# Nanobody substitutions against an Enterobacterales toxin

Target, a toxin from Enterobacterales (possibly a single domain of it): MYKLSGKAVEDFRGIYDYTLGKFGEEQADRYTDSLGIFLDTLSQMPEIGQDYDAIPEVKKIAFRFHTVYYVIRVDDILIARILHQLMEPRRHW

Starting nanobody, numbered sequentially along the chain: EVQLVESGGGLVQAGESLRLSCAASGSTKKVKFMGWYRQPPGKQREGVAAINKDEPELYAESVKGRFAISKANAKNTVYLQMNSLRPEDTAVYYCKVAKLGRGYWGQGTQVTVSS

This is the structural model for those sequences.
Amino acid sequence: MYKLSGKAVEDFRGIYDYTLGKFGEEQADRYTDSLGIFLDTLSQMPEIGQDYDAIPEVKKIAFRFHTVYYVIRVDDILIARILHQLMEPRRHW
Amino acid sequence: EVQLVESGGGLVQAGESLRLSCAASGSTKKVKFMGWYRQPPGKQREGVAAINKDEPELYAESVKGRFAISKANAKNTVYLQMNSLRPEDTAVYYCKVAKLGRGYWGQGTQVTVSS
């Protein structure tokens, strides 16, 4: 089970709106439906992500053109942000 | 009630490939999540790959591009194709499925990669 933070809700809506405006309704629906299923799958194997060095306890994992940032909690995961990969600050690998 | 049997493990040299299988039996209807975990020697069990229905797969960064998860719905079987194996991939590999909020685990299959 996953929950979206207030900012992640806005991120999700922004992804839909951007994709709708750029590529049309069919692509926007498909991308966001797939993202929703990905988040549900992630909630069942939350340890699979990488540690996000900039913020303790935050994990990250890529989904297509976006990076999902999340925190593991006792009974769920909290999706903190869903940011386009070009917006992520560069990190030394 | 779901039983899982992993197979396909063994001893291989670095750079070789293995294909793991996980056969599910019993009450397998409504199984949606299937995944692979591994436990390296002396370490905690870690997630390797997961698939939910036929939607986007998840992979640990360390195996991305080398491992591929897939399933055969008619056989109630999930596979893990492991290519370009490295010594650090040595572990007991476990299959997990989730059904109606319950998780089921297999007994594990040993994969050993020598250099």
């Amino acid at each position: 089970m996953y929950k979206l933070s207030g900012k992640a809700v806005e991120d999700f809506r922004g992804i839909y709106d951007y994709t709708l405006g750029k590529f049309g309704e069919e692509q926007a629906d498909r991308y966001t439906d797939s993202l929703g299923i990905f988040l549900d799958t992630l909630s069942q194997m939350p340890e699979i992500g990488q540690d996000y060095d900039a913020i303790p306890e935050v994990k990250k994992i890529a989904f297509r053109f976006h990076t999902v940032y999340y925190v593991i909690r006792v009974d769920d995961i909290l999706i903190a942000r869903i940011l386009h990969q070009l917006m992520e600050p560069r990190r030394h690998w | 009630e779901v039983q899982l049997v992993e197979s396909g493990g063994g001893l291989v040299q670095a750079g070789e490939s293995l294909r793991l299988s996980c056969a599910a039996s019993g009450s397998t209807k409504k199984v949606k999540f299937m995944g692979w975990y591994r436990q390296p020697p002396g370490k905690q069990r870690e997630g390797v790959a997961a698939i939910n229905k036929d939607e986007p797969e998840l992979y640990a960064e360390s195996v991305k591009g080398r491992f591929a998860i897939s399933k055969a719905n008619a056989k109630n079987t999930v596979y893990l194709q492991m290519n370009s194996l490295r010594p650090e991939d040595t572990a007991v590999y476990y299959c997990k499925v989730a059904k109606l909020g319950r998780g089921y685990w297999g007994q594990g299959t040993q994969v050993t990669v020598s250099s």

Every structure and binding outcome here comes from computation, not measurement.

## Candidate 1: F33Q

Could F33Q weaken the interaction with the target?

Prediction: Yes, it likely weakens it greatly. In CDR1, the binder's Phe33 rests against the target's Thr41, Gln44 and Met45. With glutamine, no reliable bound arrangement emerges, so there are no new contacts to compare. A polar amide is plausibly a poor replacement for a nonpolar ring beside methionine.

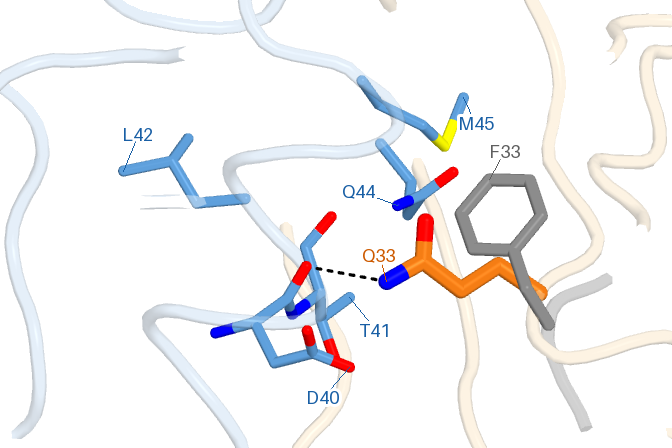
F33Q near the target's Thr41, Gln44 and Met45, with the old side chain gray, the new one orange and target residues blue. These views use one predicted model apiece and draw its polar contacts as dashes; the text follows the consensus of the predictions, so the two can differ.

## Candidate 2: Y59M

Assuming the Y59M variant were built, would it bind better than the parent sequence, the best design so far?

Prediction: Probably not; they would be about even. Tyr59 in CDR2 only grazes the target's Ile48 and Ile61. Methionine still brushes Ile48, while the binder's Leu58 loses its contact with Ile61. These peripheral contacts seem to matter little, and Tyr59 stays.

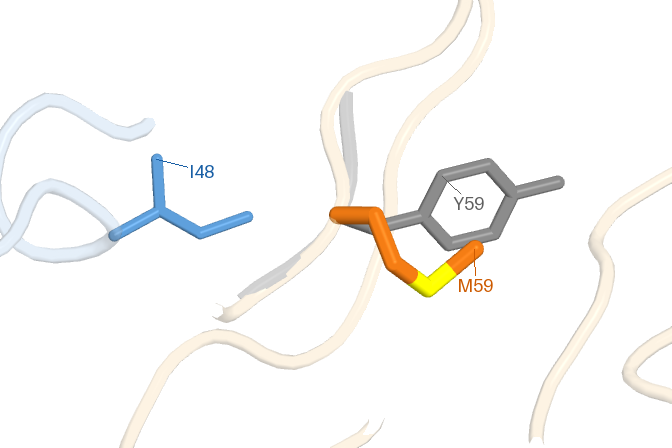
Y59M beside the target's Ile48.

## Candidate 3: P56M

Weaker or stronger: the binder with P56M?

Prediction: Stronger. Pro56 in CDR2 lies against the target's Phe38 and Phe63. Methionine keeps both and also reaches Ser34 and Ile37 on the target helix. Covering more of this largely hydrophobic surface with a flexible side chain appears to outweigh a lost hydrogen bond between the binder's Asn52 and the target's Asp40. P56M joins the parent sequence.

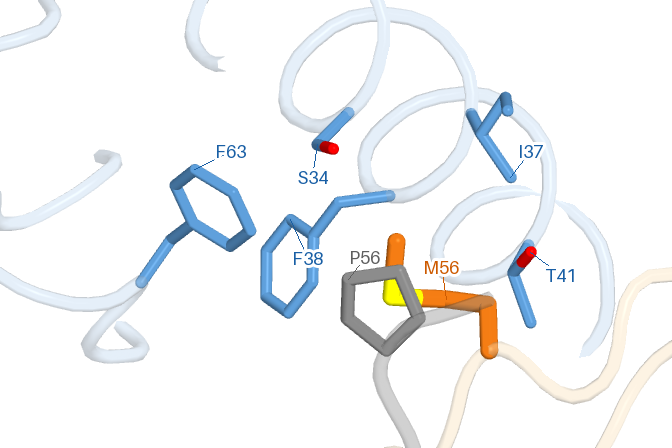
P56M with the target's Ser34, Ile37, Phe38 and Phe63.

## Candidate 4: F33H

Could F33H loosen the binder's hold on the target?

Prediction: Yes, most likely by a wide margin. Histidine preserves the contacts that Phe33 makes with the target's Thr41 and Gln44, but loses Met45. Both histidine and glutamine are polar, which suggests that this site needs a hydrophobic side chain and that a ring is not enough.

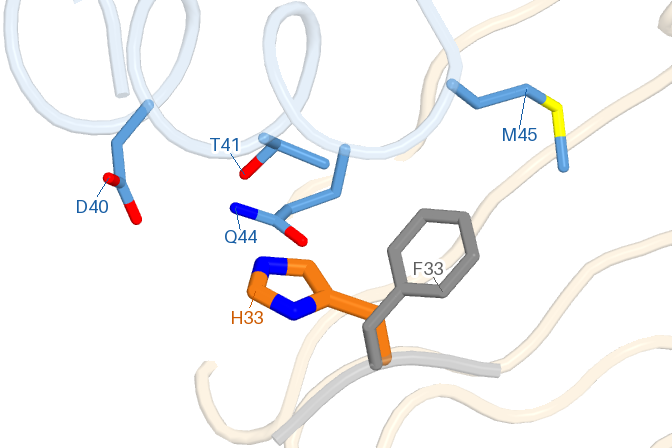
F33H near the target's Thr41, Gln44 and Met45.

## Candidate 5: L58I

If the L58I variant were made, would it outdo the parent sequence at binding?

Prediction: Most likely, yes. Leu58 in CDR2 nestles among the target's Phe38, Thr41, Leu42 and Ile48. Isoleucine retains all of these except Leu42, so the contacts do not explain the gain. Its branch nearer the backbone may suit the local shape while remaining just as hydrophobic. L58I is carried forward.

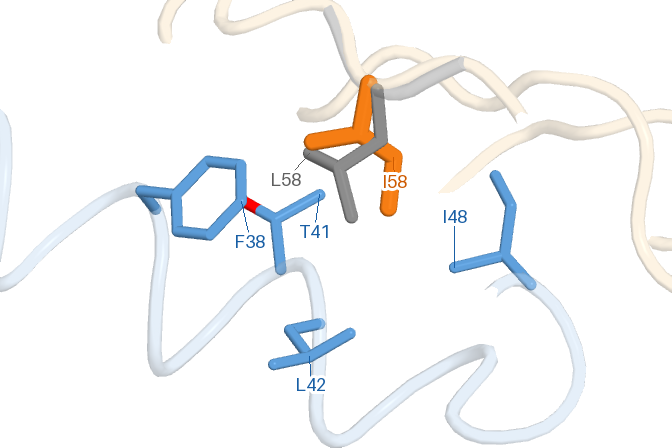
L58I among the target's Phe38, Thr41, Leu42 and Ile48.

## Candidate 6: F33W

Does F33W make for a weaker or a stronger binder?

Prediction: Much weaker. Tryptophan meets the target's Gln44 and Met45 but gives up the contact that Phe33 has with Thr41. The larger ring system may be too bulky to settle against the helix, so size seems to matter here as well as polarity.

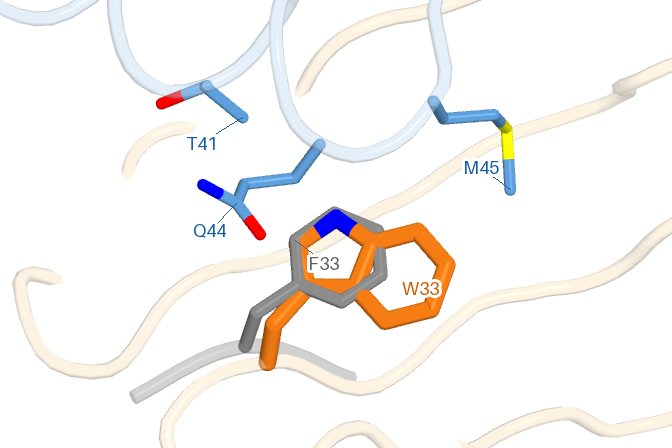
F33W near the target's Thr41, Gln44 and Met45.

## Candidate 7: Y59R

Might Y59R weaken binding?

Prediction: Yes, it likely does. Arginine skims the target's Ile48 and Ile61 just as Tyr59 does, so the contacts offer no explanation. A positive charge may be less welcome beside these hydrophobic residues than an uncharged tyrosine or methionine.

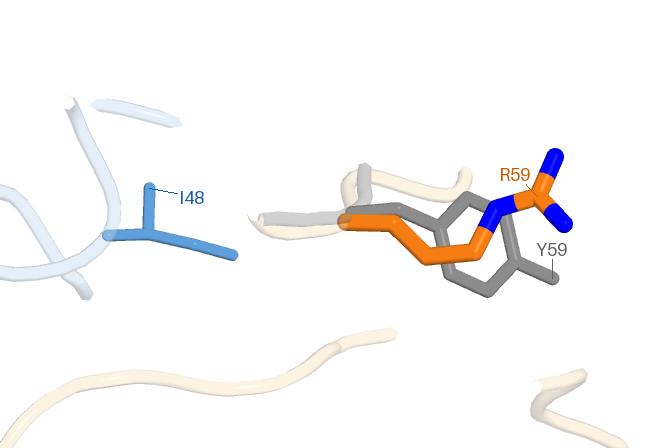
Y59R beside the target's Ile48.

## Candidate 8: Y59F

Would a binder built with Y59F beat the parent sequence?

Prediction: Probably not; the two would be roughly level. Phenylalanine makes the same glancing contacts with the target's Ile48 and Ile61 as tyrosine. The hydroxyl group appears dispensable, but removing it brings no clear benefit, and Tyr59 remains.

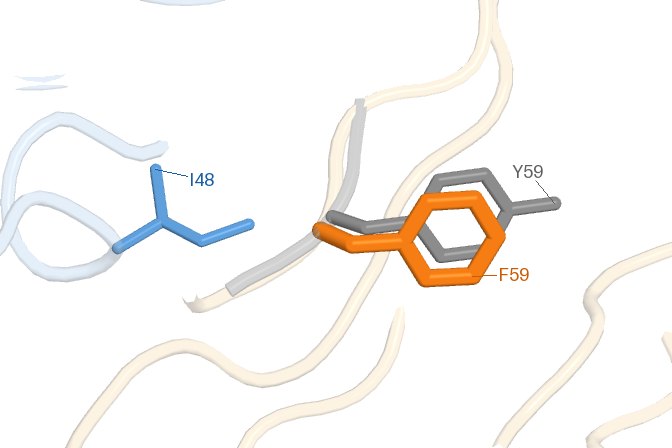
Y59F next to the target's Ile48.

## Candidate 9: D54M

Weaker or stronger: the binder carrying D54M?

Prediction: Weaker. Asp54 in CDR2 has only slight contact with the target's Ile37, whereas methionine settles against it. That hydrophobic pairing looks attractive and does not account for the decline. Aspartate often stabilizes turns and is at home in water, and either property could be worth more here.

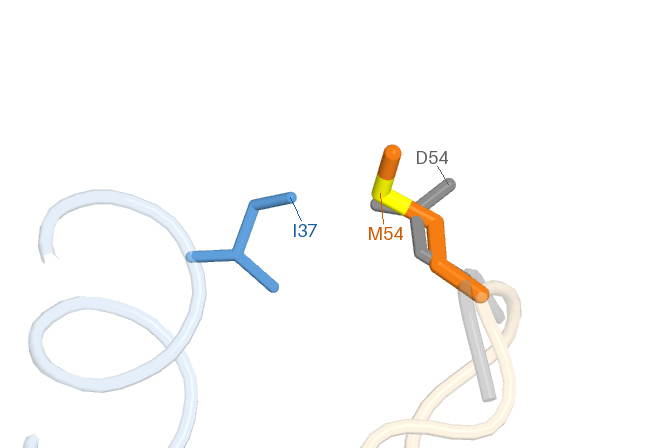
D54M beside the target's Ile37.

## Candidate 10: M56Y

Could M56Y weaken the interaction?

Prediction: Yes, that is likely. In the current parent sequence, Met56 lies across the target's Ser34, Ile37 and Phe38. Tyrosine keeps Ile37 and Phe38 but trades Ser34 for Thr41. Neither tyrosine nor the original proline reaches Ser34, hinting that a long, flexible chain follows this stretch of helix better than a ring.

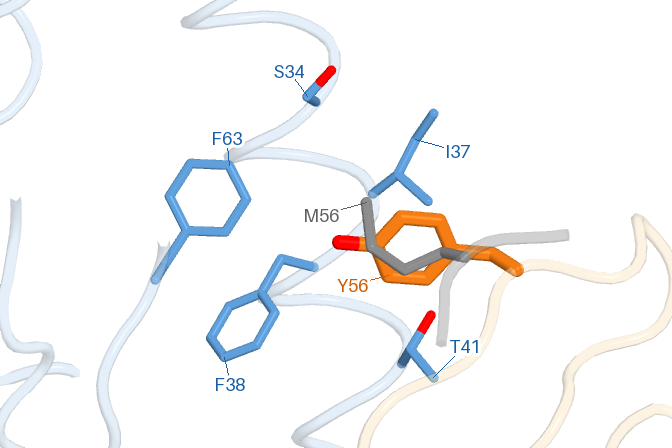
M56Y with the target's Ser34, Ile37, Phe38 and Thr41.

## Candidate 11: A98F

Assuming the A98F variant were built, would it bind more tightly than the parent sequence?

Prediction: Probably not; it would fall short. Ala98 in CDR3 sits lightly against the target's Gln44, and phenylalanine makes fuller contact with it. The added contact leaves the loss unexplained, though a large nonpolar ring may gain little from a polar glutamine while crowding its neighbors.

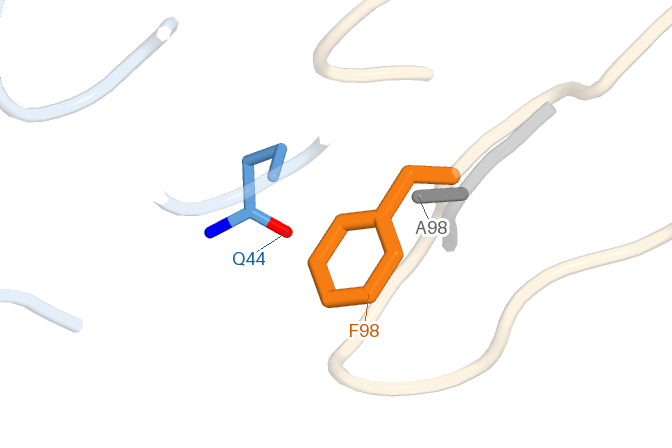
A98F beside the target's Gln44.

## Candidate 12: G35M

Is binding weaker or stronger with G35M?

Prediction: Weaker. Gly35 in CDR1 just brushes the target's Met45, and the new methionine presses against it. Meanwhile, the binder's Phe33 loses Met45 and picks up Asp40, and its Asn52 loses a hydrogen bond to the target's Thr41. Filling the space beside glycine seems to disturb the surrounding fit.

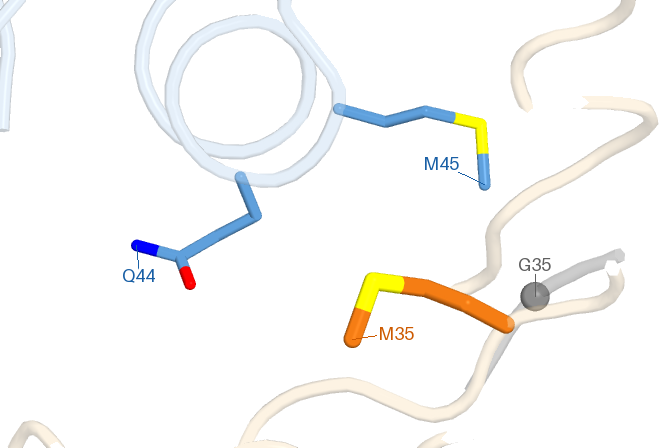
G35M near the target's Gln44 and Met45.

## Candidate 13: N52S

Could N52S cost the binder some affinity?

Prediction: Unlikely; it should stay similar. Asn52 in CDR2 forms a hydrogen bond with the target's Thr41, while the shorter serine only grazes Ile37 and Thr41. That bond is apparently not essential when another small polar residue takes the position. The parent sequence keeps Asn52.

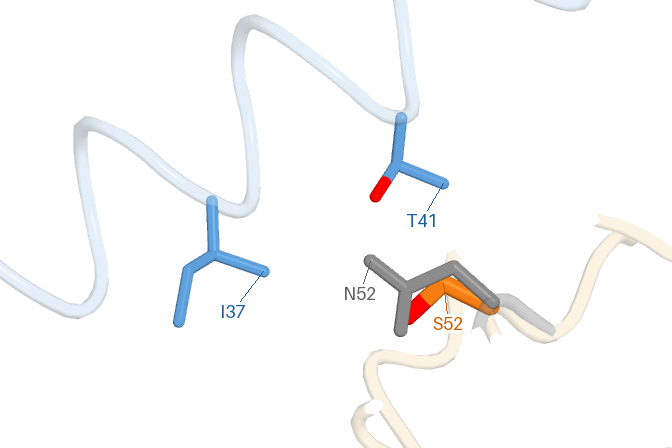
N52S near the target's Ile37 and Thr41.

## Candidate 14: F33V

If the F33V variant were made, would it bind the target better than the parent sequence?

Prediction: Most likely, yes. Valine keeps the contacts of Phe33 with the target's Thr41, Gln44 and Met45. Elsewhere, the binder's Asn52 now rests against Thr41, its Ile58 against Leu42 and its Lys96 against Met45. A compact hydrophobic residue may let the surfaces sit closer, avoiding both the polarity of glutamine and histidine and the bulk of tryptophan. F33V enters the parent sequence.

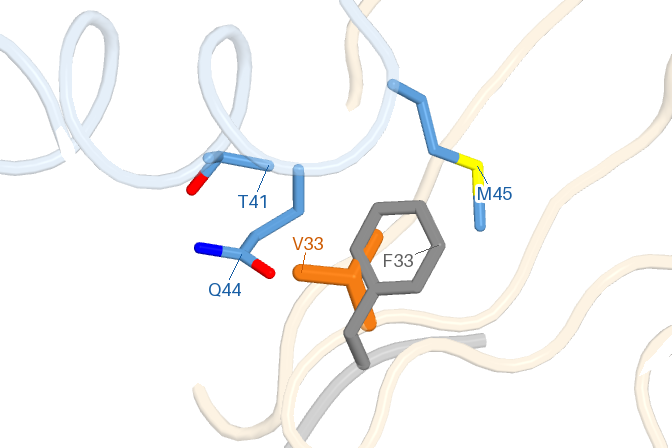
F33V with the target's Thr41, Gln44 and Met45.

## Candidate 15: N52L

Weaker or stronger: the binder with N52L?

Prediction: Far weaker. Asn52 now both touches the target's Thr41 and forms a hydrogen bond with it, and leucine keeps only the touch. Serine also lacks the bond yet is tolerated, albeit before F33V, so that loss may not be the whole cause. A bulkier, nonpolar side chain probably fits poorly beside the threonine.

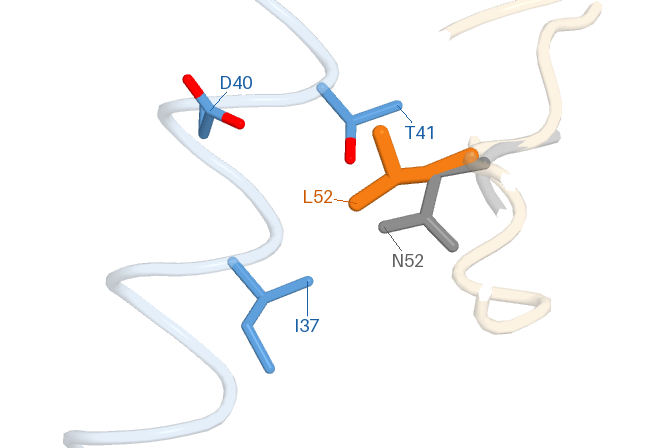
N52L near the target's Ile37, Asp40 and Thr41.

## Candidate 16: G103N

Might G103N weaken the interaction with the target?

Prediction: Unlikely; it should be much the same. Gly103 in CDR3 has no consistent contact with the target, and asparagine only just reaches the target's Gln44. So faint a contact presumably adds little, and glycine is retained.

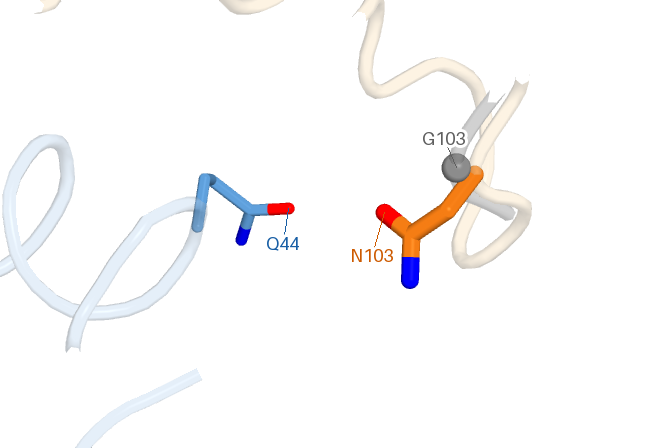
G103N near the target's Gln44.

## Candidate 17: K99I

Would a binder built with K99I outperform the parent sequence?

Prediction: Probably not; they would be about even. Neither Lys99 nor isoleucine at this CDR3 position makes lasting contact with the target. That likely explains why exchanging a charge for a hydrophobic group changes so little. Lys99 stays.

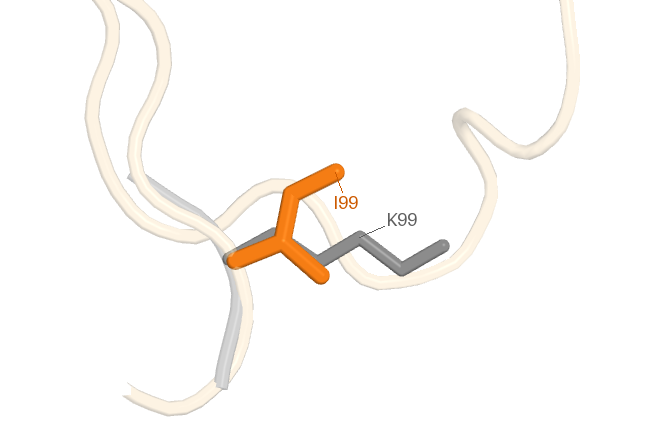
K99I, with no target residue near enough to be drawn.

## Candidate 18: G35D

Does G35D leave the binder weaker or stronger?

Prediction: Much weaker. Gly35 lies just within reach of the target's Met45, and with aspartate the complex has no dependable modelled arrangement. As with methionine, there may be too little room for the side chain. Burying a negative charge beside Met45 would plausibly add a further penalty.

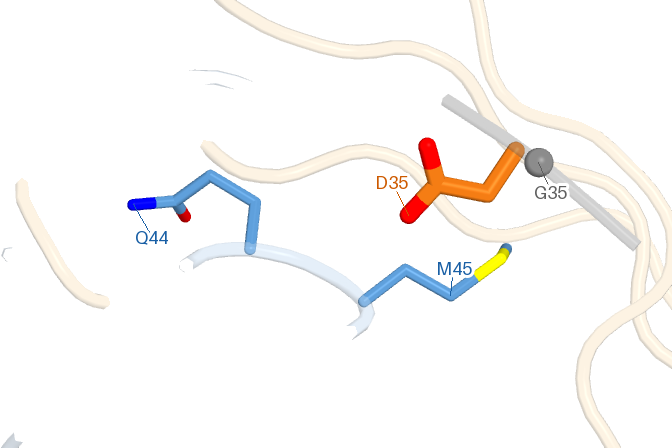
G35D near the target's Gln44 and Met45.

## The final design

The best design carries P56M, L58I and F33V. Its interface is modelled with confidence, and it is predicted to bind far better than the starting nanobody.

Final sequence: EVQLVESGGGLVQAGESLRLSCAASGSTKKVKVMGWYRQPPGKQREGVAAINKDEMEIYAESVKGRFAISKANAKNTVYLQMNSLRPEDTAVYYCKVAKLGRGYWGQGTQVTVSS

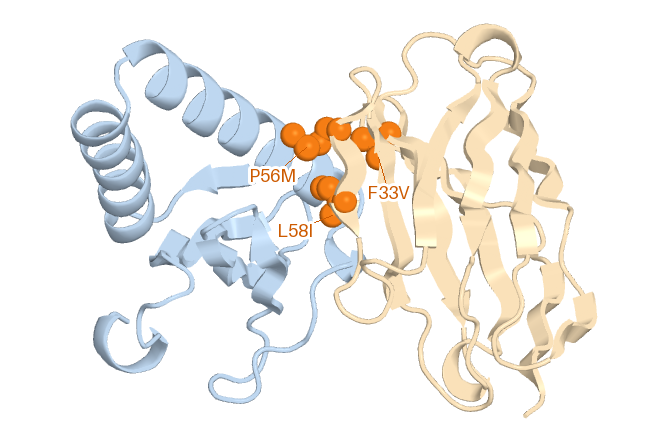
The final complex, with the target pale blue, the binder pale orange and the side chains that differ from the start as orange spheres.

## What this target wants from a binder

The predictions favor close, largely hydrophobic coverage of the target's helical surface from Ser34 to Ile48. At binder position 33, they favor a compact nonpolar residue, valine, against Thr41, Gln44 and Met45. At 56, flexible methionine does best across Ser34, Ile37 and Phe38. At 58, isoleucine is preferred to leucine among Phe38, Thr41, Leu42 and Ile48. Position 52, facing Thr41, suits a small polar residue such as asparagine or serine, and position 35, beside Met45, is best left as glycine.

Other modelled contacts support this core, though no candidate tests them directly. The binder's Lys32 forms a salt bridge with the target's Asp40, and its Tyr37, Ala50 and Lys96 all lie against the target's Met45. The target's Glu47 makes a hydrogen bond with the binder's Tyr37, and a backbone-to-backbone one with the binder's Gly47.

The predictions argue most strongly against polar or oversized residues at binder position 33, aspartate at 35 and leucine at 52. They also disfavor tyrosine at 56, arginine at 59 and methionine at 35. Extra contact is not enough in itself, since methionine at 54 and phenylalanine at 98 both touch the target more fully yet lower the predicted affinity. Uncharged replacements at 59 and the substitutions tried at 99 and 103 make little difference, so the computed gains lie in matching size and shape at positions 33, 56 and 58.